Engineer: The target is a DUF3016 domain-containing protein from Photobacterium.

Target sequence: MKPTTWLPLSLLLFSATAIADDTFDFPPASVTWASPENYRDVRSSSGNQPRFQQQVFENLSEYFGDMARIYLAPDQTLNIKVNNLDLAGDIRYGAETGQKIRVLTSISAPSISFSYKISQGKTAMKSDTVMLTNLNYQASVWGMGRDRALAYEKQLIHDWARKTLRNK

Starting binder: SEKEKKKKELLEDFKYEFRYFMMLKEKFLDNIKSGDPFGITLEQFINELKYFVSYVEDLFKELKELQ

Predicted complex (target, then binder):
Amino acid sequence: MKPTTWLPLSLLLFSATAIADDTFDFPPASVTWASPENYRDVRSSSGNQPRFQQQVFENLSEYFGDMARIYLAPDQTLNIKVNNLDLAGDIRYGAETGQKIRVLTSISAPSISFSYKISQGKTAMKSDTVMLTNLNYQASVWGMGRDRALAYEKQLIHDWARKTLRNK
Amino acid sequence: SEKEKKKKELLEDFKYEFRYFMMLKEKFLDNIKSGDPFGITLEQFINELKYFVSYVEDLFKELKELQ
């Protein structure tokens, strides 16, 4: 018997679920972020990493709330559980300054994976698990303000919402 | 009734596009007031406005063709 393969994996999954989930309520949406330790790429080039991560989670959760307000019927709700988030770009050192900067490249496409449930009152209407990405993200929004984080991630969420949340 | 179904679909799409643009306006105004680091910049808002105007122009053309 190899107890290390069973026990470490089970403890990791259980501990991450029990300790790390953060839920943000932006009615009619509620967004839970599972296992924040798994979001290694959600990092600032400087400053306080836990605060930056919380700001990202809150801002994207509010955006899910905005999407729900735009597309859902008034008596519907949206529950999201995010499993993974990769921001567009990667943090690298600037060769001349030694400072960290976030660099946009063709291999650093944004992605988000989550499960969702649309309910009407207490009745579940639709649910699924999705992974969103855009490998061509540099062509779509790269010129919309280089000092604004999350534009690429918000485009992923909006495109999903437009296709998924309306016509209910 | 084929034309009526298409017209209804176009107007439904407009409803959602208008709501989305109104949300962008709110985010832009919030950024002016608060300086939100995740907010909508003037450049972003102008680009979205240009898109919305173009969308409305195309919508009017399609609605005229269904008359």
């Amino acid at each position: 018997m190899k107890p290390t393969t069973w026990l470490p994996l089970s403890l990791l999954l259980f501990s991450a679920t029990a300790i790390a989930d953060d839920t943000f309520d932006f009615p009619p949406a509620s967004v839970t972020w599972a296992s924040p330790e798994n979001y290694r790429d959600v990092r600032s080039s400087s400053g306080n990493q836990p605060r930056f991560q919380q700001q990202v989670f809150e801002n994207l959760s509010e955006y899910f709330g905005d999407m729900a307000r735009i597309y859902l019927a008034p008596d519907q709700t949206l529950n999201i559980k995010v499993n993974n988030l990769d921001l567009a770009g990667d943090i690298r050192y600037g060769a001349e300054t030694g400072q960290k900067i976030r660099v946009l490249t063709s291999i650093s496409a944004p992605s988000i994976s989550f499960s969702y449930k649309i309910s009407q009152g207490k009745t579940a209407m639709k649910s699924d698990t999705v992974m969103l990405t855009n490998l061509n993200y540099q062509a779509s929004v790269w010129g919309m303000g280089r000092d604004r984080a999350l534009a690429y991630e918000k485009q992923l969420i909006h495109d999903w919402a437009r296709k998924t949340l309306r016509n209910k | 009734s084929e034309k009526e179904k298409k017209k209804k679909e176009l107007l439904e799409d407009f409803k959602y596009e208008f709501r989305y643009f109104m949300m962008l306006k709110e985010k832009f105004l919030d950024n002016i007031k608060s300086g939100d680091p995740f907010g909508i910049t003037l450049e972003q808002f102008i680009n979205e406005l240009k898109y919305f105007v173009s969308y409305v122009e195309d919508l009017f053309k399609e609605l005229k063709e269904l008359q």

Analyst: Every structure and binding outcome here is a computed prediction, not a laboratory measurement.

Engineer: The first step edits the binder with Tyr16Arg, Phe38Asn and Glu43Asp. Tyr16 rests against target Ile70, Tyr71 and Arg166, loop residue Phe38 meets target Gln55, Val56, Asn59 and Leu150, and Glu43 has no stable partner. What happens?

Analyst: It scores far below the starting design, which remains our template, the best design so far. The binder cannot be placed reliably. Losing aromatic rings at two separate patches probably removes too much nonpolar contact.

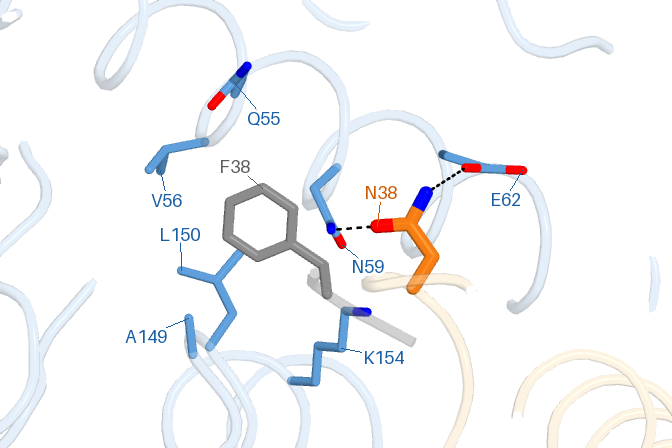
Phe38Asn near target Gln55, Val56, Asn59 and Leu150, with the old side chain gray, the new one orange and target residues blue. The close-ups each come from a single predicted structure, whose polar contacts are dashed; some don't hold up in repeat predictions, and the text doesn't count them.

Engineer: Next are Arg19Thr and Tyr20Leu, in the first helix. Arg19 touches target Ile70 and hydrogen-bonds to its backbone. Tyr20 hydrogen-bonds to target Tyr63 and contacts Met67, Ile70 and His158.

Analyst: Predicted binding is greatly reduced, and no dependable pose emerges. Both replacements are shorter and may leave the target surface around Ile70 poorly covered.

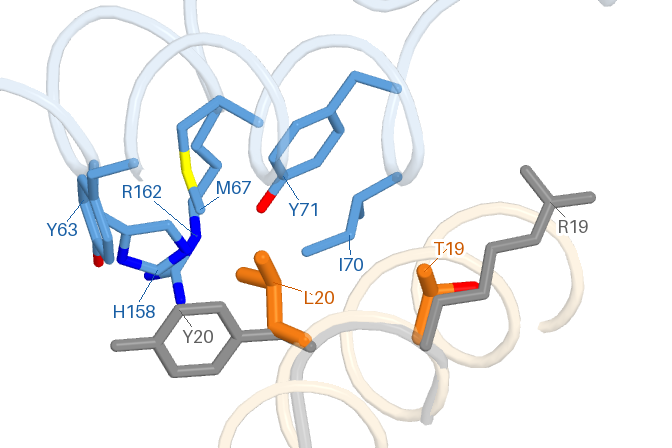
Tyr20Leu and Arg19Thr overlaid on the template's pose, near target Tyr63, Met67 and Ile70.

Engineer: What about Asp13Phe, Met23Lys and Asn31Gln? Asp13 forms a salt bridge with target Arg166, Met23 lies against target Asp66 and Ile70, and Asn31 has no regular contact.

Analyst: The combination is predicted to be very harmful, again leaving the placement uncertain. Phenylalanine cannot form the salt bridge, and lysine brings charge to a partly nonpolar site. Either could be responsible.

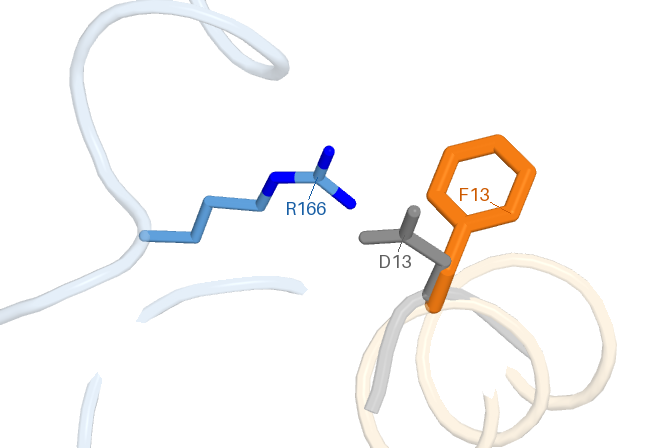
Asp13Phe overlaid on the template's pose, beside target Arg166.

Engineer: Now Tyr20Phe and Phe38Leu, changing the rings beside target Met67 and Leu150, respectively?

Analyst: Predicted binding improves, and this becomes the template. Phe20 gives up the hydrogen bond but retains target Met67, Ile70 and His158, while Leu38 keeps its predecessor's partners. Binder Glu48 also gains contact with target Trp142. The hydroxyl at 20 seems dispensable, though neither edit can be credited alone.

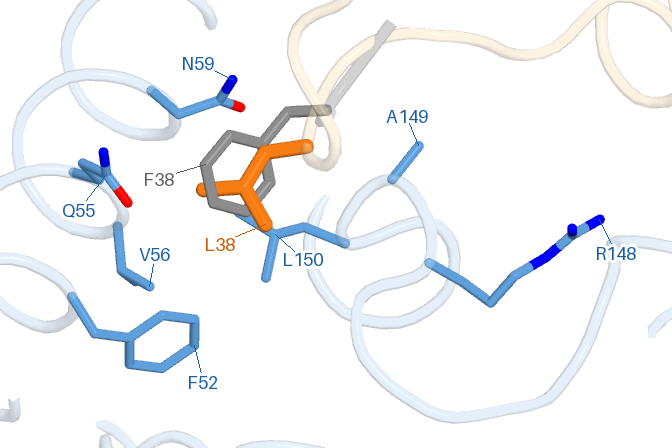
Phe38Leu among target Gln55, Val56, Asn59 and Leu150.

Engineer: Then come Asp13Thr, Pro37Gln and Gly39Trp. Asp13 pairs with target Arg166. In the binder's loop, Pro37 grazes target Asp147, Arg148 and Ala149, and Gly39 grazes Ala149.

Analyst: This scores far below the template. Thr13 hydrogen-bonds to Arg166, but the new loop residues find no lasting partners. The binder shifts, and its Leu38 loses target Gln55 and Asn59. Replacing proline and glycine may reshape the loop, on top of the lost charge pair.

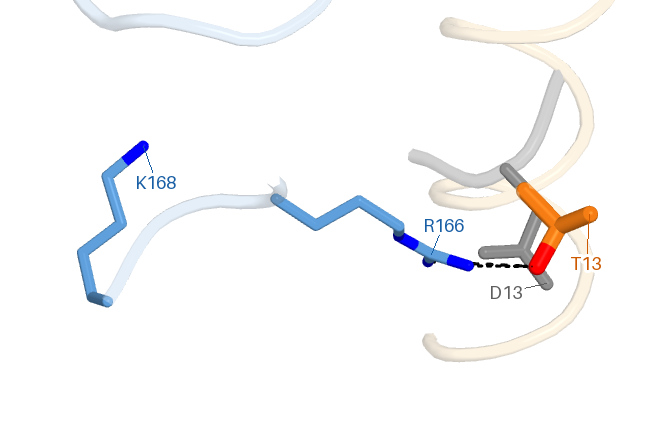
Asp13Thr near target Arg166 and Lys168.

Engineer: How does Lys27Glu fare alone? Lys27, in the first helix, forms salt bridges with target Glu62 and Asp66.

Analyst: Predicted binding is much weaker. Glu27 holds neither partner, and the pose moves. A negative side chain facing two target carboxylates probably turns attraction into repulsion.

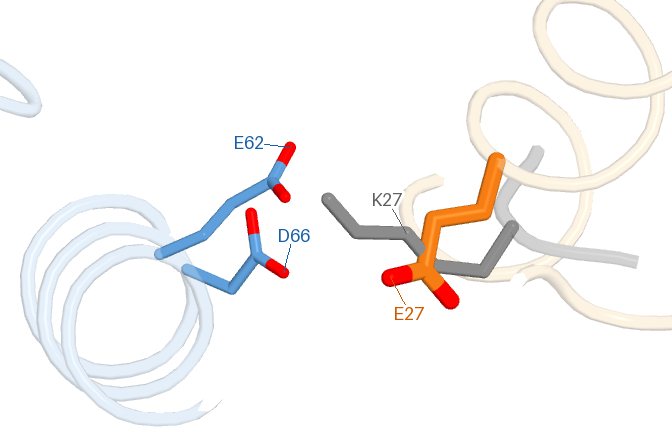
Lys27Glu beside target Glu62 and Asp66.

Engineer: Consider Pro37Ile with Glu48His and Tyr51Lys in the second helix. Pro37 skims the target loop around Arg148, Glu48 touches and hydrogen-bonds to target Trp142, and Tyr51 has no consistent contact.

Analyst: Together they are predicted to be helpful, giving a new template. His48 lies against Trp142 without the hydrogen bond, Ile37 brushes target Gln55 and Ala149, and Lys51 just reaches target Val141. Histidine's ring may suit the tryptophan, but these modest changes don't clearly explain the gain.

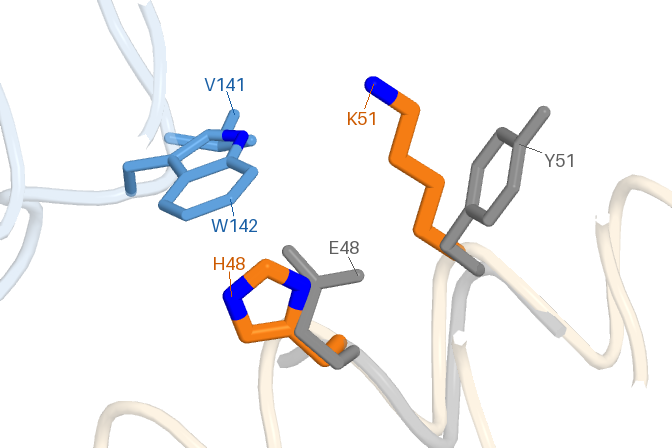
Glu48His and Tyr51Lys near target Val141 and Trp142.

Engineer: And Glu12Arg, Tyr16Ser and Asn47Ser? Tyr16 covers target Ile70, Tyr71 and Arg166. Glu12 only brushes target Arg166, and Asn47 target Val141 and Met144.

Analyst: The variant falls far below the template. Ser16 keeps Tyr71 and hydrogen-bonds to Arg166, but loses Ile70. Binder Glu17 gains polar links to Tyr71 and Arg166, while binder Lys27 loses its bridge to target Glu62. The new bonds may be poor compensation for a broad ring.

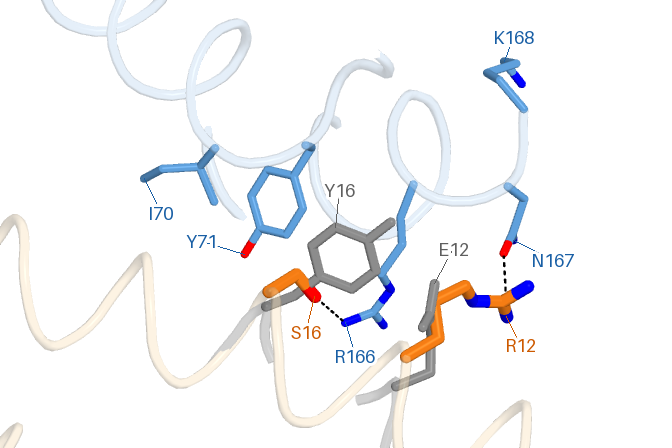
Tyr16Ser and Glu12Arg near target Ile70, Tyr71 and Arg166.

Engineer: Next we have Leu38Phe, Gln44Glu and Asn47Gly. Leu38 contacts target Gln55, Val56, Asn59 and Leu150. Gln44 lightly touches target Trp142, Arg148 and Ala151, and Asn47 grazes Val141 and Met144.

Analyst: Predicted binding is stronger, so all three carry forward. The restored Phe38 adds target Phe52 and a hydrogen bond from its own backbone to target Lys154. Glu44 settles against Trp142 and hydrogen-bonds to the backbone of target Gly143, while binder Met23 gains target Tyr63. Fuller contact at several sites plausibly contributes.

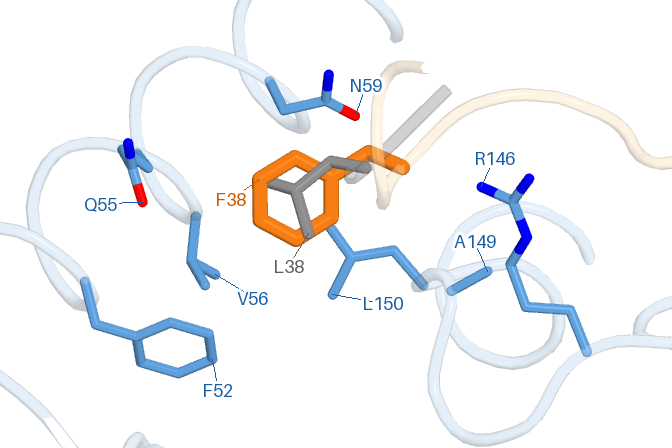
Leu38Phe among target Phe52, Gln55, Val56, Asn59 and Leu150.

Engineer: What of Tyr16Met and Thr41Ala? Tyr16 still meets target Ile70, Tyr71 and Arg166. Loop residue Thr41 hydrogen-bonds to the backbone of target Met144 and touches Gly145.

Analyst: They are predicted to be very harmful. Met16 loses Ile70, and Ala41 only skims target Arg148, having no hydroxyl to bond with. The missing ring, the missing hydroxyl or both could explain it.

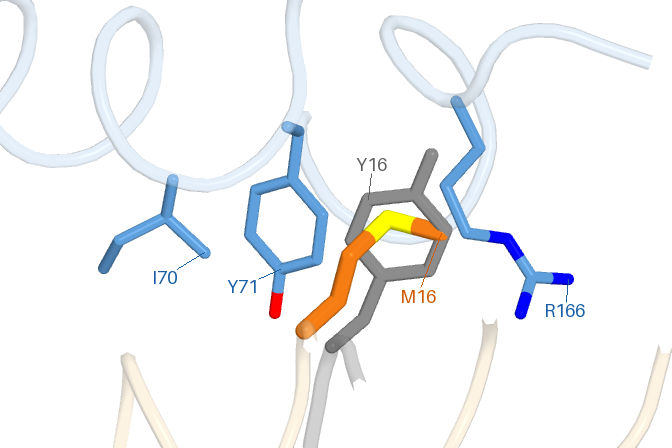
Tyr16Met beside target Ile70, Tyr71 and Arg166.

Engineer: Does Ile32Leu matter? Ile32, in the first helix, has no sustained contact with the target.

Analyst: Predicted binding is essentially unchanged, and the template keeps isoleucine. Leu32 makes no lasting contact either, so a similar side chain appears harmless here.

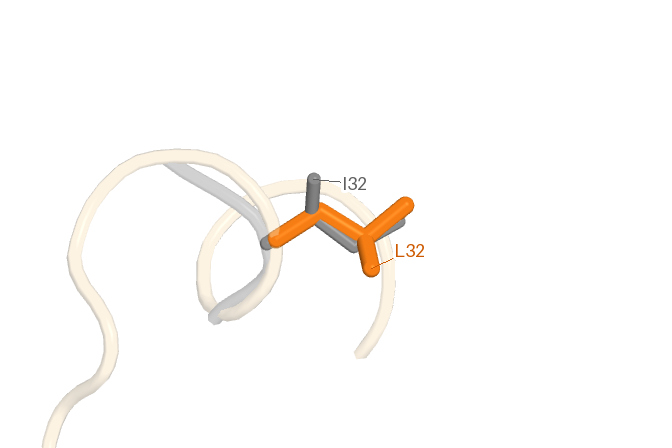
Ile32Leu, with no target residue close enough to draw.

Engineer: Take Phe20Leu, Phe38Val and Gly39Glu. Phe20 now touches target Met67, Ile70, Trp142 and His158, Phe38 sits in the target patch around Val56 and Leu150, and Gly39 has no firm partner.

Analyst: That scores far below the template. Leu20 loses Trp142, neither Val38 nor Glu39 holds the target, and the pose shifts. Binder Glu44 and His48 also leave Trp142. Shrinking two anchors at once probably loosens the whole interface.

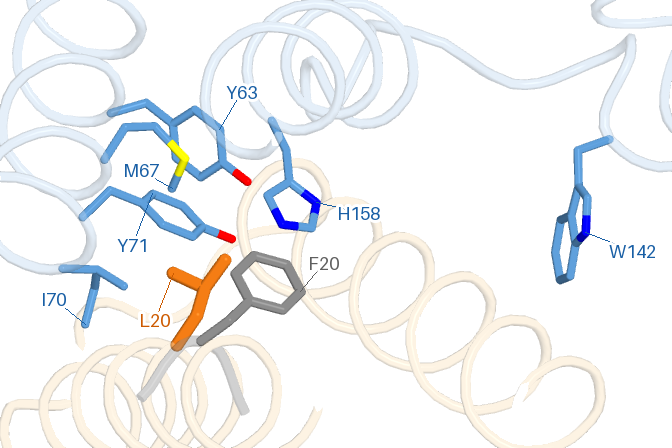
Phe20Leu near target Met67, Ile70, Trp142 and His158.

Engineer: What does Asn31Trp do by itself? Asn31 has no persistent target contact in this template.

Analyst: It reduces predicted binding. Trp31 finds no persistent partner either, so the contacts don't explain the drop.

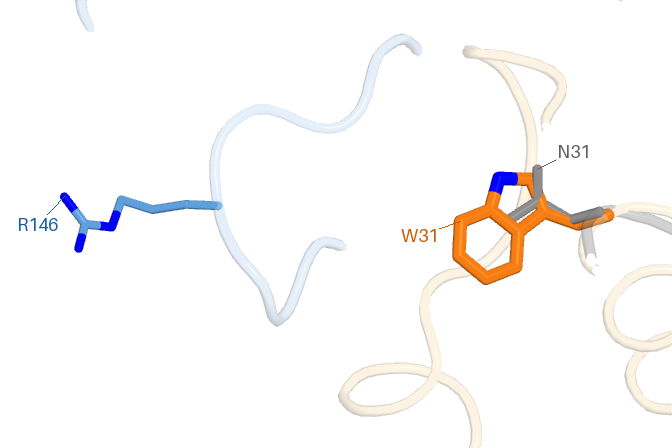
Asn31Trp near target Arg146.

Engineer: Now Asp13Asn, Asp36Glu and Glu44Arg? Asp13 bridges to target Arg166, Asp36 grazes target Asn59, and Glu44 engages target Trp142 and the Gly143 backbone.

Analyst: Predicted binding is weaker. Asn13 keeps only a hydrogen bond to Arg166, Glu36 has no regular partner, and Arg44 trades both contacts for target Ala151. Losing either acidic interaction could account for it.

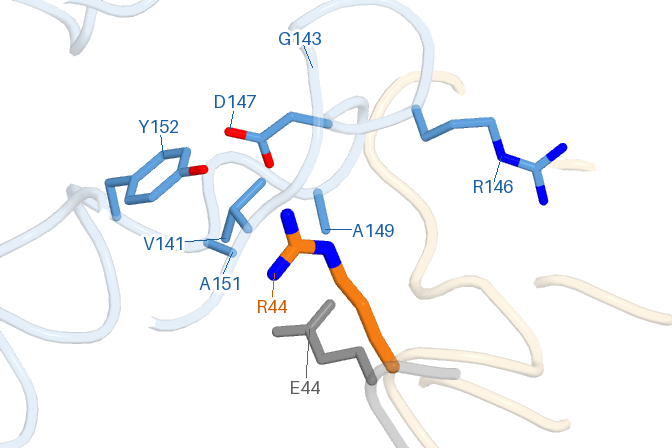
Glu44Arg near target Gly143, Arg146 and Ala151.

Engineer: And Glu44Asn alone, at that same contact with target Trp142 and Gly143?

Analyst: It scores below the template. Asn44 hydrogen-bonds to the Trp142 backbone but no longer nestles against that residue or bonds to Gly143. Glutamate's reach and charge may let it do both jobs.

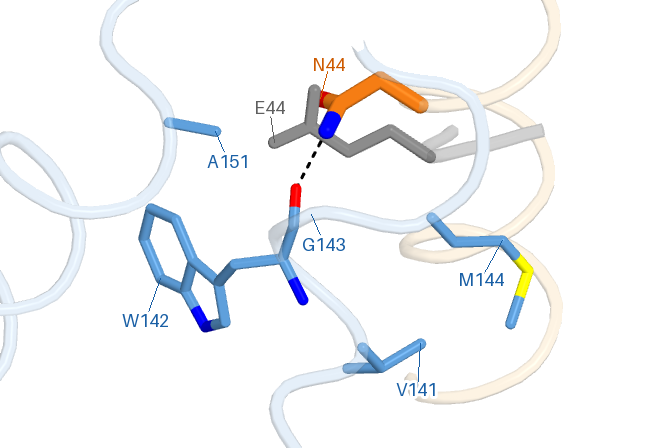
Glu44Asn beside target Trp142 and Gly143.

Engineer: How about Phe20Met, replacing the ring amid target Met67, Ile70, Trp142 and His158?

Analyst: This single edit is predicted to be very harmful. Met20 keeps most partners and adds target Tyr71, but loses Trp142, as leucine did. Hydrophobicity alone seems insufficient, and a flat, rigid ring probably fits this site better.

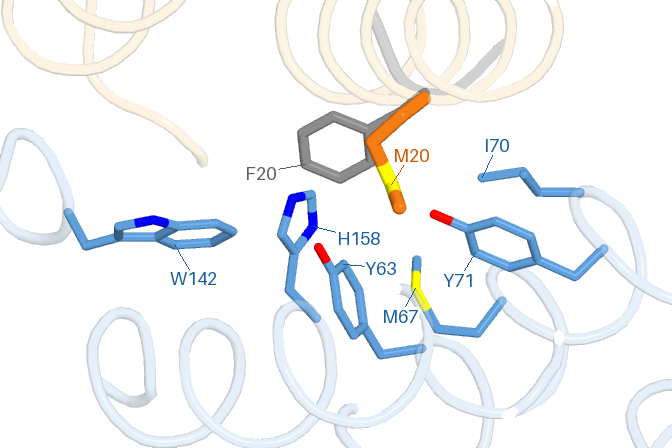
Phe20Met among target Met67, Ile70, Tyr71, Trp142 and His158.

Engineer: Next is Thr41Ser. Thr41 touches target Gly145 and hydrogen-bonds to the Met144 backbone.

Analyst: Predicted binding is improved, making this the template. Ser41 preserves the hydrogen bond and now rests against target Arg148, while binder Ile37 gains a backbone-to-backbone hydrogen bond with target Ala149. Dropping the methyl while keeping the hydroxyl may let the two loops fit more closely.

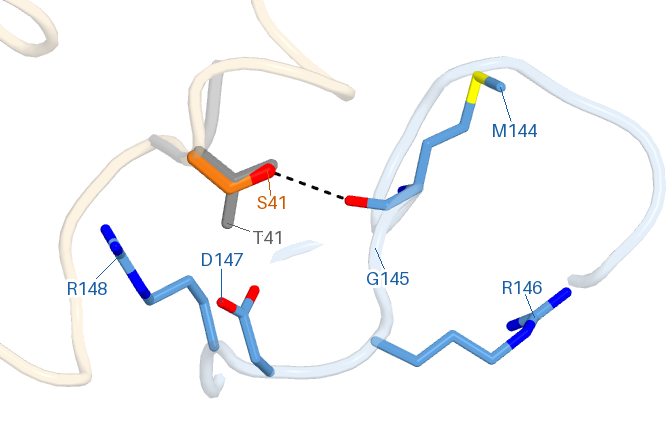
Thr41Ser beside target Met144, Gly145 and Arg148.

Engineer: What happens with Phe20Gln and Asn31Leu? Phe20 retains its site between target Met67 and Trp142, and Asn31 now hydrogen-bonds to target Arg148.

Analyst: Predicted binding is far weaker, with no trustworthy placement. Glutamine puts a polar group into a largely nonpolar site, and leucine's side chain cannot hydrogen-bond. Both may contribute.

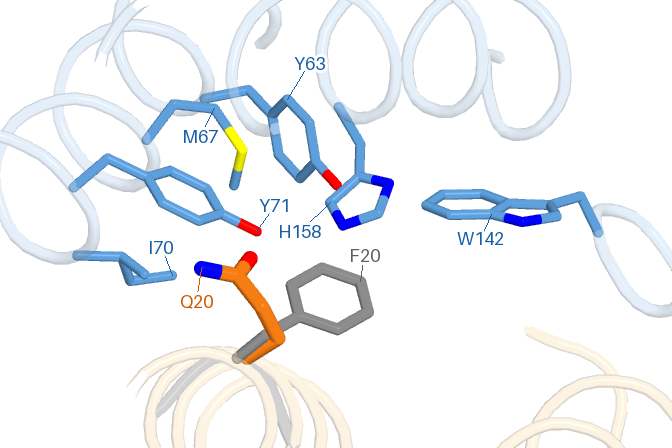
Phe20Gln overlaid on the template's pose, near target Met67, Ile70 and Trp142.

Engineer: And Phe28Tyr, Ile40Val and Glu44Met? Phe28 has no stable target contact, Ile40 brushes target Arg148, and Glu44 holds target Trp142 and Gly143.

Analyst: They score below the template. Tyr28 and Val40 lack firm partners, and Met44 touches Trp142 without bonding to Gly143. Binder Asn31 loses target Arg148, and binder His48 loses target Val141. The missing hydrogen bonds are a plausible cause.

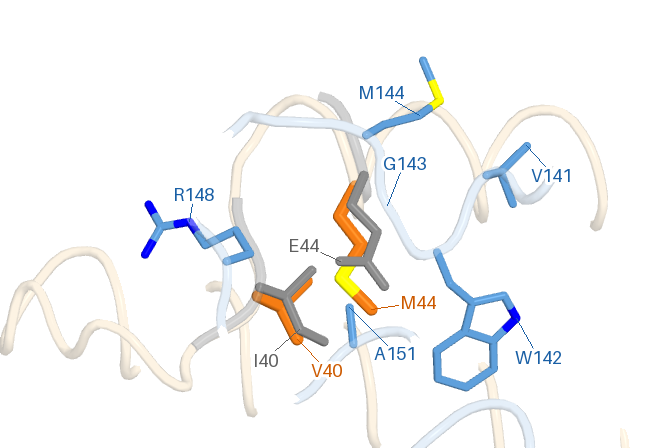
Glu44Met and Ile40Val near target Trp142, Gly143 and Arg148.

Engineer: Which design comes out best overall?

Analyst: The template from the Thr41Ser step, which scores far above the start and has a confidently predicted interface. It carries Tyr20Phe, Pro37Ile, Thr41Ser, Gln44Glu, Asn47Gly, Glu48His and Tyr51Lys, with Phe38 restored.

Best binder: SEKEKKKKELLEDFKYEFRFFMMLKEKFLDNIKSGDIFGISLEEFIGHLKKFVSYVEDLFKELKELQ

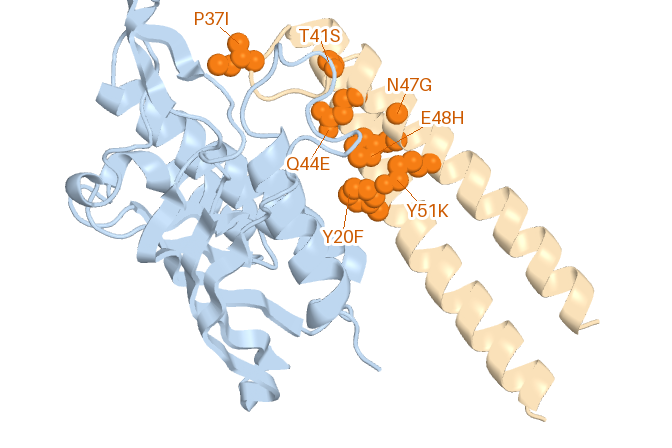
The whole final complex, with the target pale blue, the binder pale orange and side chains that differ from the start as orange spheres.

Engineer: So what does this target want from a binder?

Analyst: The predictions favor aromatic anchors flanked by matching charges. On the binder's first helix, Phe20 spans target Met67, Ile70, Trp142 and His158, with Tyr16, Arg19 and Met23 around target Ile70. Positive Lys27 faces target Glu62 and Asp66, and negative Asp13 pairs with target Arg166.

In the binder's loop, they favor a large hydrophobic residue at 38, with phenylalanine reaching target Phe52, Val56 and Leu150, and a small hydroxyl at 41 for the target's Met144 backbone. On the second helix, Glu44 and His48 meet target Trp142, with Glu44 also bonding to the Gly143 backbone.

Single edits give the clearest evidence for positions 20, 27, 41 and 44, while the other preferences rest on combined edits or modelled contacts. The predictions argue against removing the rings at 16 and 20, small residues at 38, negative charge at 27, tryptophan at 31, and giving up the acids at 13 and 44.